The target was a polyketide cyclase/dehydrase from Erysipelotrichales, possibly a single domain of the full protein.

Target sequence: MKKVEMKVYFKNDIEKVFNVITNMKDCSWRSDLSKVECIDDGKYIEYNRKNHPTKILVTEYLKNIQFEYDIQNEYYKGHWCGQFAPLKDGGCVMYLLFYFESVSFLGKFINVDKFEKRYIEDLKKELNEYSIDK

Starting minibinder sequence: SKELRKKAEDYQEFKDYDREEAEATLAKILGMRAYWEAYLKKYPGDKKGQKTLKDTKDAIELFEALIEILKEKEANQ

Backbone model:
């Protein structure tokens, strides 16, 4: 079992950040995805730019507090957790925790740190907070 | 092969390797092949070991194809 932990600050308010992250049907802000299928409430299949599927199952949804899902594809499976808190002087913070393990030999050599960083970069662009220096 | 090259490109979409990273990873996998070849000489009927060696060999082919793709990208810059 491997783990990624990130603490991410946003200038946007917590509702906007939470809504972008939890709107799983809209993949237009994700640079790694071509489309998303909604199979059922809280159940999705994400497709990357080469049309490889990743299954998503939402396991926790507490508006503006916590969002969690299970994730699995050909190479790895894991659990994603985002916990959110407002900041006193405006904006918010997200505590991201992602546990994962390989489900194939090649999955052992995937570095999800880069994937999570790309996710945060895409999110910051969508929120108009991204800059070249960050 | 064409199919192997496509598989390497698809794998790269899950992992953004540069050539140095890919070569370092291939070196590690080659060491794993040597280990499992020696293991299976000692325990030739071990099915788990047989599968692991096959997966290791398949990964070597994939990483060799990936490194070729990355070298081509460097040559075109």

All structures and binding effects described here were computed rather than measured, and they may be mistaken.

## Variant 1: Phe14Met and Leu62Lys

Phe14, in the binder's first helix, packed against the target's His52, Asn73 and Tyr75, while Leu62, in the third helix, rested on the target's Leu106. Per the model, combining Phe14Met with Leu62Lys probably impaired recognition of the target.

The variant could not be placed reliably on the target, so its contacts were unknown. Losing an aromatic ring and putting a charge beside a leucine could each have been costly, but their effects could not be separated. The starting design remained the current lead.

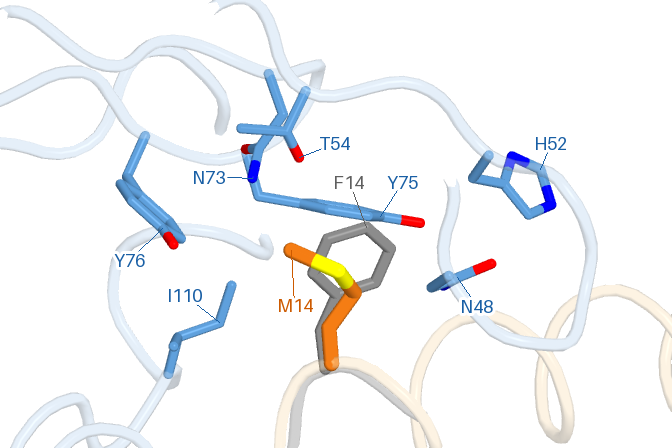
Phe14Met, with the old side chain in gray, the new one in orange and target residues, including His52, Asn73 and Tyr75, in blue. In every panel, a dashed line is a polar contact in that particular model; the text counts only contacts that most of the models share.

## Variant 2: Asp55Ser

Asp55, in the binder's third helix, lay against the target's Phe105. With Asp55Ser, predicted binding to the target was comparable.

Serine kept the contact with Phe105. An aromatic ring offers a carboxylate no strong polar partner, which may explain why the charge was dispensable. The substitution was not carried forward.

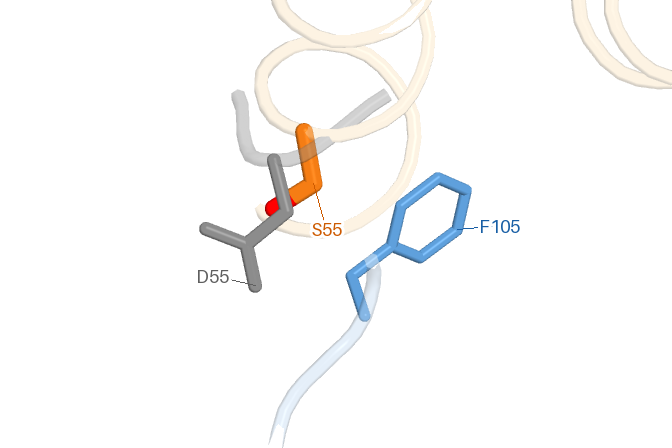
Asp55Ser beside the target's Phe105.

## Variant 3: Asn76Gln

Asn76, near the end of the binder's third helix, had no lasting contact with the target. Relative to the current lead, Asn76Gln seemed to leave modelled complex formation unaffected.

Glutamine did not engage the target either. Lengthening an amide side chain away from the interface presumably changed little, and Asn76 stayed.

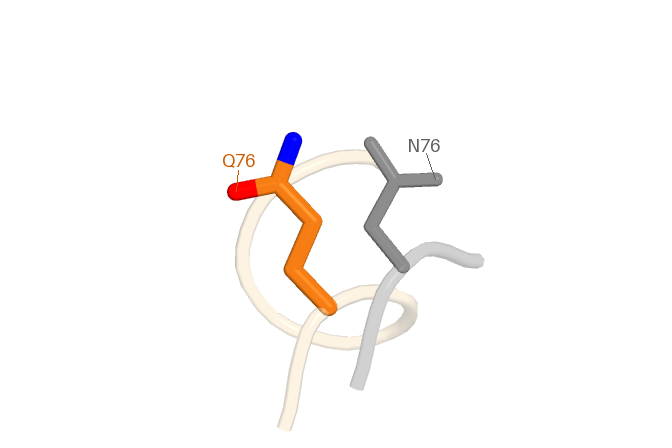
Asn76Gln, with no target residue near enough to be drawn.

## Variant 4: Ala59Val and Leu62His

Ala59 and Leu62, about a turn apart on the binder's third helix, touched the target's Phe105 and Leu106, respectively. Introducing Ala59Val and Leu62His together brought a large decline in predicted binding.

No dependable bound structure emerged. Branched valine may have crowded a space suited to alanine, and polar histidine may have been a poor neighbor for Leu106. Either or both could have been responsible, and the pair was discarded.

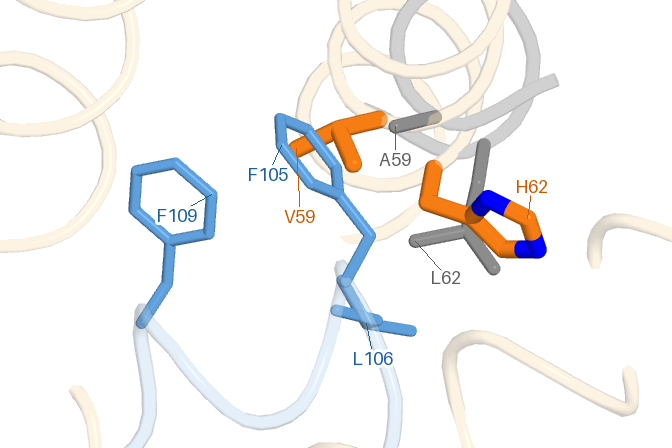
Ala59Val and Leu62His near the target's Phe105, Leu106 and Phe109.

## Variant 5: Asp16Gly

Asp16, in the loop after the binder's first helix, formed a hydrogen bond through its backbone to the target's Lys114. When Asp16Gly was put into the binder, computed affinity for the target held.

Glycine only grazed Lys114. Since the hydrogen bond faded without evident cost, it was probably not a major anchor. The current lead kept Asp16.

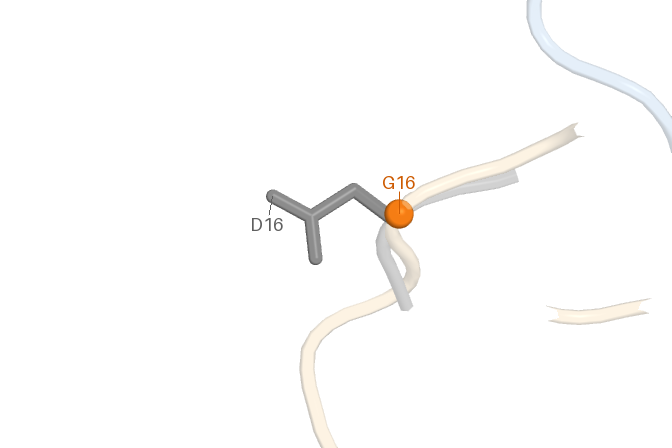
Asp16Gly, with no target residue within drawing range.

## Variant 6: Ala59Ser

The methyl group of the binder's Ala59 sat against the target's Phe105. Per the model, Ala59Ser on its own probably weakened recognition of the target.

The binding arrangement became too uncertain to read contacts from. Serine is scarcely larger than alanine, but its hydroxyl is costly to bury without a partner, and it favors helices less. A small, nonpolar side chain appeared to suit this position, and Ala59 was retained.

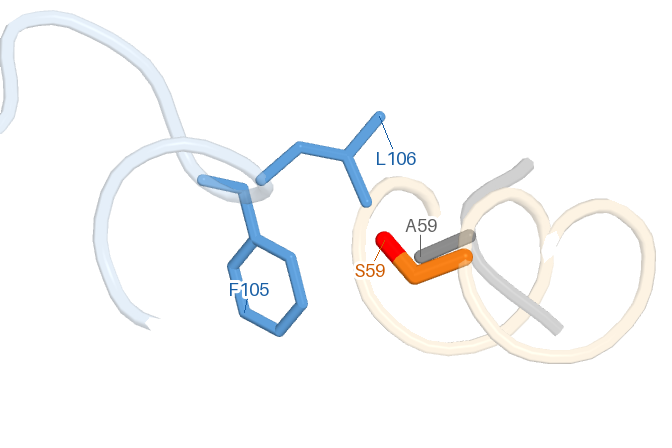
Ala59Ser next to the target's Phe105 and Leu106.

## Variant 7: Lys15Gln and Thr25Met

Lys15, at the end of the binder's first helix, packed against the target's Ile110 and Asn111. Thr25, in the second helix, met the target's Phe109. With both Lys15Gln and Thr25Met, binding to the target was predicted to be better.

Gln15 still touched Ile110 and made hydrogen bonds to the backbone of Phe109 and Asn111, while Met25 packed against Phe109. The gain might have come from those bonds, from removing a positive charge near the target's Lys114, or from methionine's flexible, nonpolar fit against a ring. Neither substitution could be credited alone, and both entered the current lead.

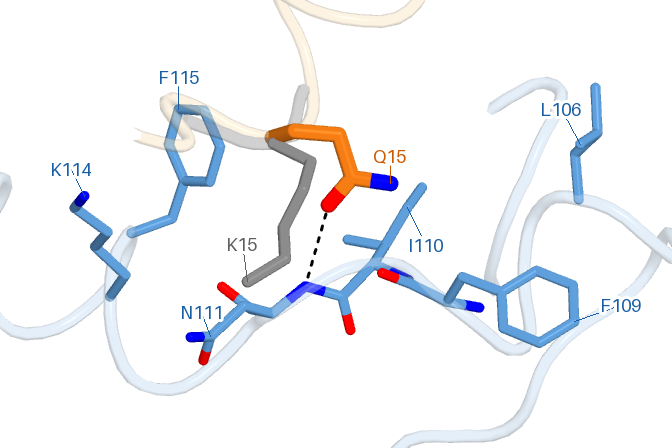
Lys15Gln among target residues including Phe109, Ile110 and Asn111.

## Variant 8: Phe14Asn

The binder's Phe14 still lay against the target's His52, Asn73 and Tyr75. Relative to the current lead, Phe14Asn seemed to disfavor complex formation in the model.

Asparagine kept contact with Tyr75 and found a hydrogen bond to the target's Asn48, but it lost His52 and Asn73. The new bond apparently could not repay the loss of a broad aromatic surface, so the substitution was dropped.

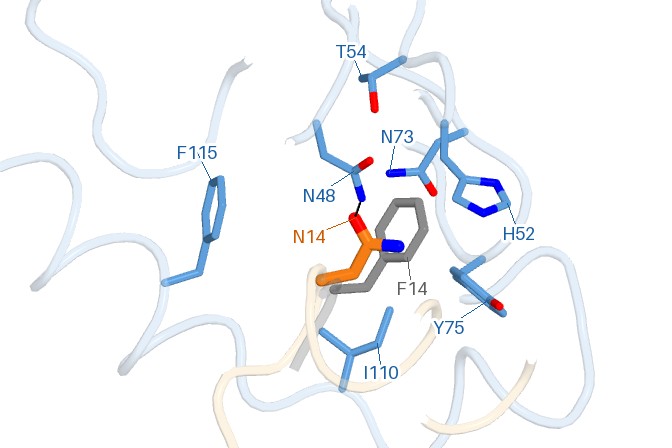
Phe14Asn surrounded by target residues including Asn48, His52, Asn73 and Tyr75.

## Variant 9: Thr52Ile

Thr52, in the binder's third helix, only brushed the target's Phe105. Introducing Thr52Ile produced no real shift in predicted binding.

Isoleucine made similarly faint contact. The position was probably too peripheral for extra hydrophobic surface to be buried, and the current lead was unchanged.

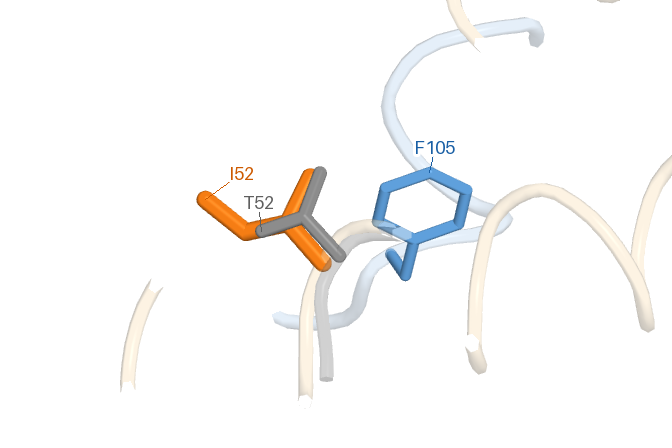
Thr52Ile near the target's Phe105.

## Variant 10: Phe14Tyr

Phe14Tyr added a hydroxyl to the binder ring that packed against the target's His52, Asn73 and Tyr75. When this substitution was put into the binder, predicted affinity for the target rose.

Tyrosine preserved that packing, and the binder's Tyr17 gained contact with the target's Asn111. No hydrogen bond appeared for the new hydroxyl, so the contacts did not fully explain the gain. A ring with a polar tip may simply have suited these partly polar surroundings. This variant became the current lead.

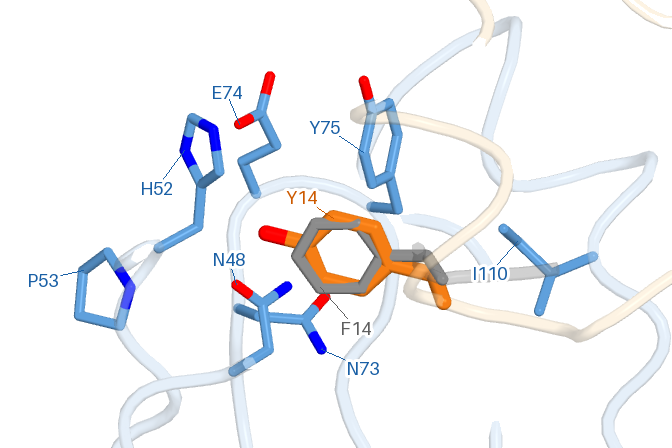
Phe14Tyr with nearby target residues including His52, Asn73, Glu74 and Tyr75.

## Variant 11: Asp55Ser

Asp55Ser was tested again, now in a binder carrying Tyr14, Gln15 and Met25, where Asp55 still touched the target's Phe105. Per the model, the substitution probably left recognition of the target intact.

Serine again maintained the contact. The same result in a different background strengthened the inference that this position did not need a charge. Asp55 remained in place.

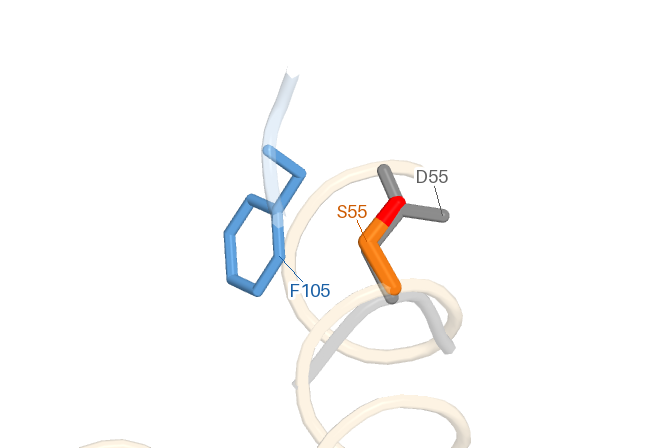
Asp55Ser alongside the target's Phe105.

## Variant 12: Gln15Ser

In the current lead, the binder's Gln15 packed against the target's Ile110, although its earlier hydrogen bonds were no longer evident. With Gln15Ser, binding to the target was expected to be better.

Serine made only glancing contact with the target's Ile110, Lys114 and Phe115. The binder's Tyr17 also lost its packing against Asn111, as did Glu21 against Lys114, so the contacts did not account for the improvement. One possibility was that a short, neutral side chain let this end of the helix settle more easily. Ser15 was carried into the current lead.

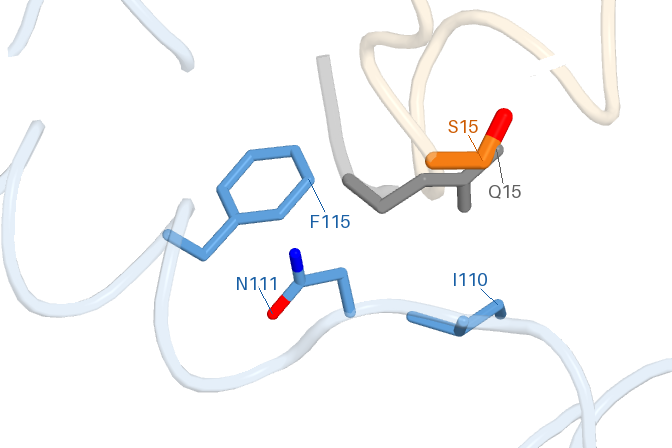
Gln15Ser near the target's Ile110, Asn111 and Phe115.

## Variant 13: Tyr14Leu

The binder's Tyr14 spanned the target's His52, Asn73 and Tyr75. Relative to the current lead, Tyr14Leu seemed to strongly disfavor modelled complex formation.

Leucine touched His52 and Tyr75 but no longer reached Asn73. The binder's Asp10 lost its hydrogen bond to His52, and new packing between the binder's Tyr17 and the target's Phe109 did not compensate. Hydrophobicity alone was apparently insufficient: phenylalanine and tyrosine shared a flat ring that leucine, asparagine and methionine all lacked. Tyr14 was kept.

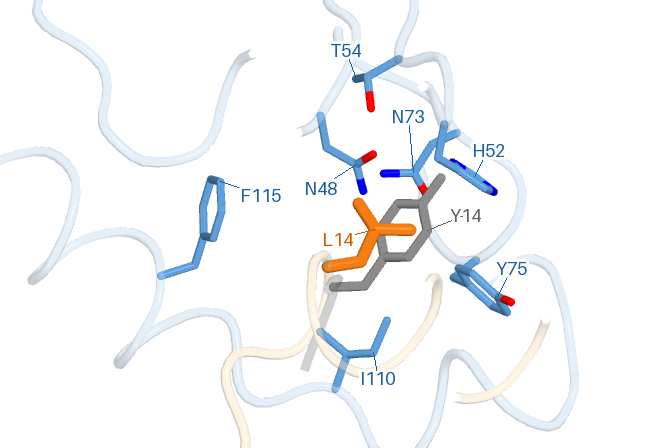
Tyr14Leu among target residues including His52, Asn73 and Tyr75.

## Variant 14: Leu62Gly

Leu62, in the binder's third helix, made a nonpolar contact with the target's Leu106. Introducing Leu62Gly led to a decline in computed binding.

Glycine had no sustained contact with the target and may also have loosened the helix. This variant isolated position 62, and it agreed with the paired variants containing lysine or histidine in suggesting a need for a substantial hydrophobic side chain. The current lead retained Leu62.

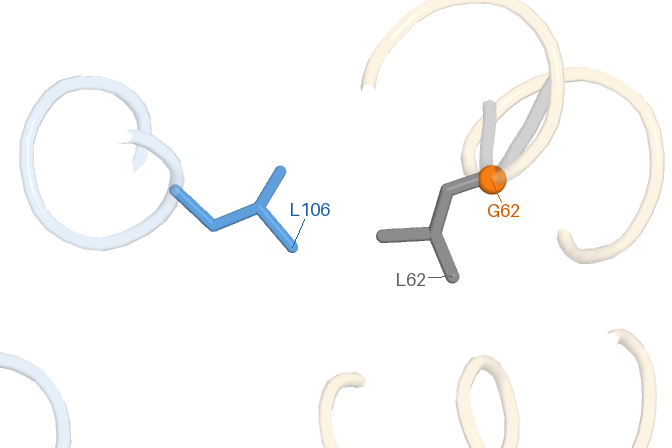
Leu62Gly opposite the target's Leu106.

## Variant 15: Lys48Glu

Lys48, early in the binder's third helix, made no persistent contact with the target. When Lys48Glu was put into the binder, predicted affinity stayed about level.

Glutamate likewise stayed clear of the target. Even a charge reversal seemed to matter little outside the interface, and it was not adopted.

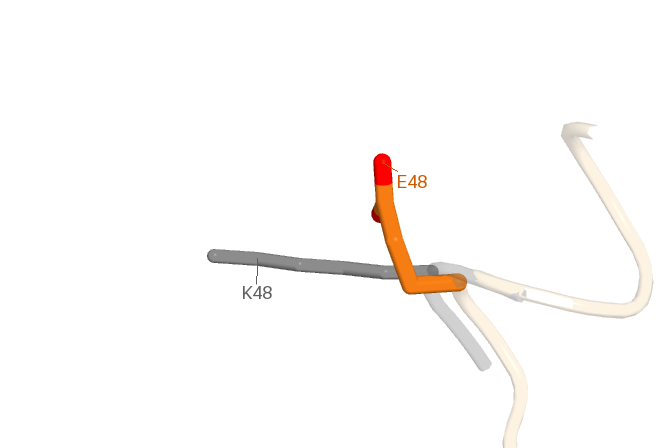
Lys48Glu, with no target residue close enough to show.

## Variant 16: Tyr11Trp and Asp16Pro

Tyr11, in the binder's first helix, packed against the target's Tyr75, Leu106 and Ile110 and hydrogen-bonded to the backbone of Leu106. The binder's Asp16 touched the target's Lys114 and Phe115, with a hydrogen bond from its own backbone to Lys114. Per the model, Tyr11Trp together with Asp16Pro probably impaired recognition severely.

Tryptophan kept the packing and added Phe109, and proline still touched Lys114 and Phe115, but both hydrogen bonds vanished. New contacts from the binder's Ser15 to Ile110 and Asn111, and from its Tyr17 to Asn111, did not rescue the variant. Glycine's earlier tolerance at position 16 cast some suspicion on the loss of the Tyr11 hydroxyl, but rigid proline could also have distorted the loop. Neither substitution was kept.

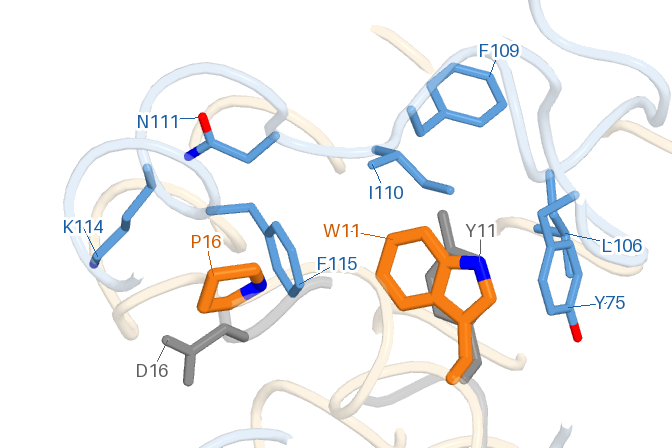
Tyr11Trp and Asp16Pro with target residues including Tyr75, Leu106, Ile110, Lys114 and Phe115.

## Variant 17: Tyr17Phe and Met25Thr

Tyr17, in the binder's loop, hydrogen-bonded to the backbone of the target's Phe109, while the binder's Met25 packed against that same residue. With Tyr17Phe and Met25Thr, binding was predicted to be comparable.

Phe17 traded the hydrogen bond for packing against Phe109, and Thr25 also touched it. This suggested that neither the hydroxyl nor the methionine was essential, although opposing effects could have cancelled. The current lead stood.

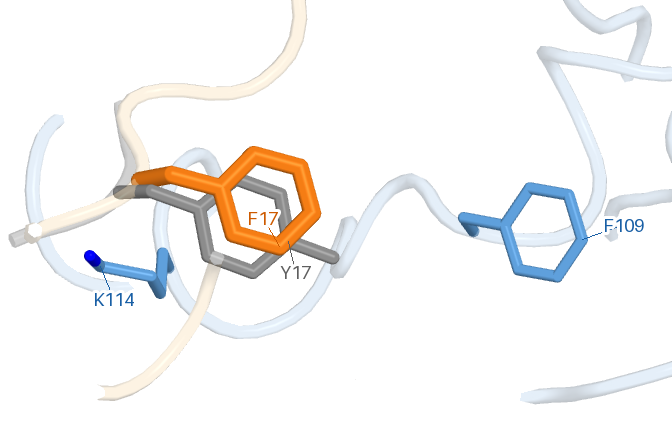
Tyr17Phe near the target's Phe109 and Lys114.

## The resulting design and the target's preferences

The best design overall was variant 12, which differed from the start by Phe14Tyr, Lys15Ser and Thr25Met. It was predicted to bind far better than the starting design, with a confidently modelled interface.

Final minibinder sequence: SKELRKKAEDYQEYSDYDREEAEAMLAKILGMRAYWEAYLKKYPGDKKGQKTLKDTKDAIELFEALIEILKEKEANQ

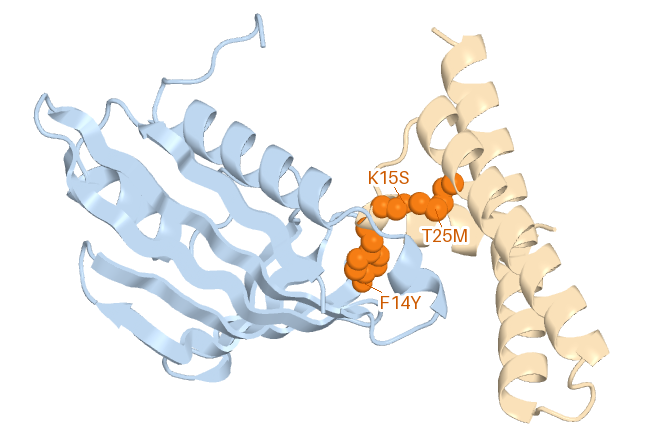
The whole final complex, with the target in pale blue, the binder in pale orange and side chains that differ from the start as orange spheres.

The predictions favored an aromatic ring at binder position 14, preferably tyrosine, against the target's His52, Asn73 and Tyr75. Nearby, the binder's Tyr11 combined packing with a hydrogen bond to the target's Leu106 backbone and seemed worth preserving, though it was never changed alone. At position 15, small, neutral serine was preferred to glutamine.

The target's Phe105, Leu106 and Phe109 formed a hydrophobic patch, where the predictions favored small, nonpolar alanine at binder position 59 and leucine at 62. The binder's Met25, Ile29, Met32 and Phe63 covered Phe109, although methionine at 25 was not shown to be necessary. Polar support came from the binder's Asp10 bonding to His52 and its Glu21 forming a salt bridge with Lys114, neither of which was varied.

Substitutions at binder positions 48, 52, 55 and 76 made little predicted difference. The predictions argued against nonaromatic residues at 14, serine at 59 and glycine at 62. On evidence from paired substitutions only, they also cautioned against valine at 59, lysine or histidine at 62, and tryptophan at 11 combined with proline at 16.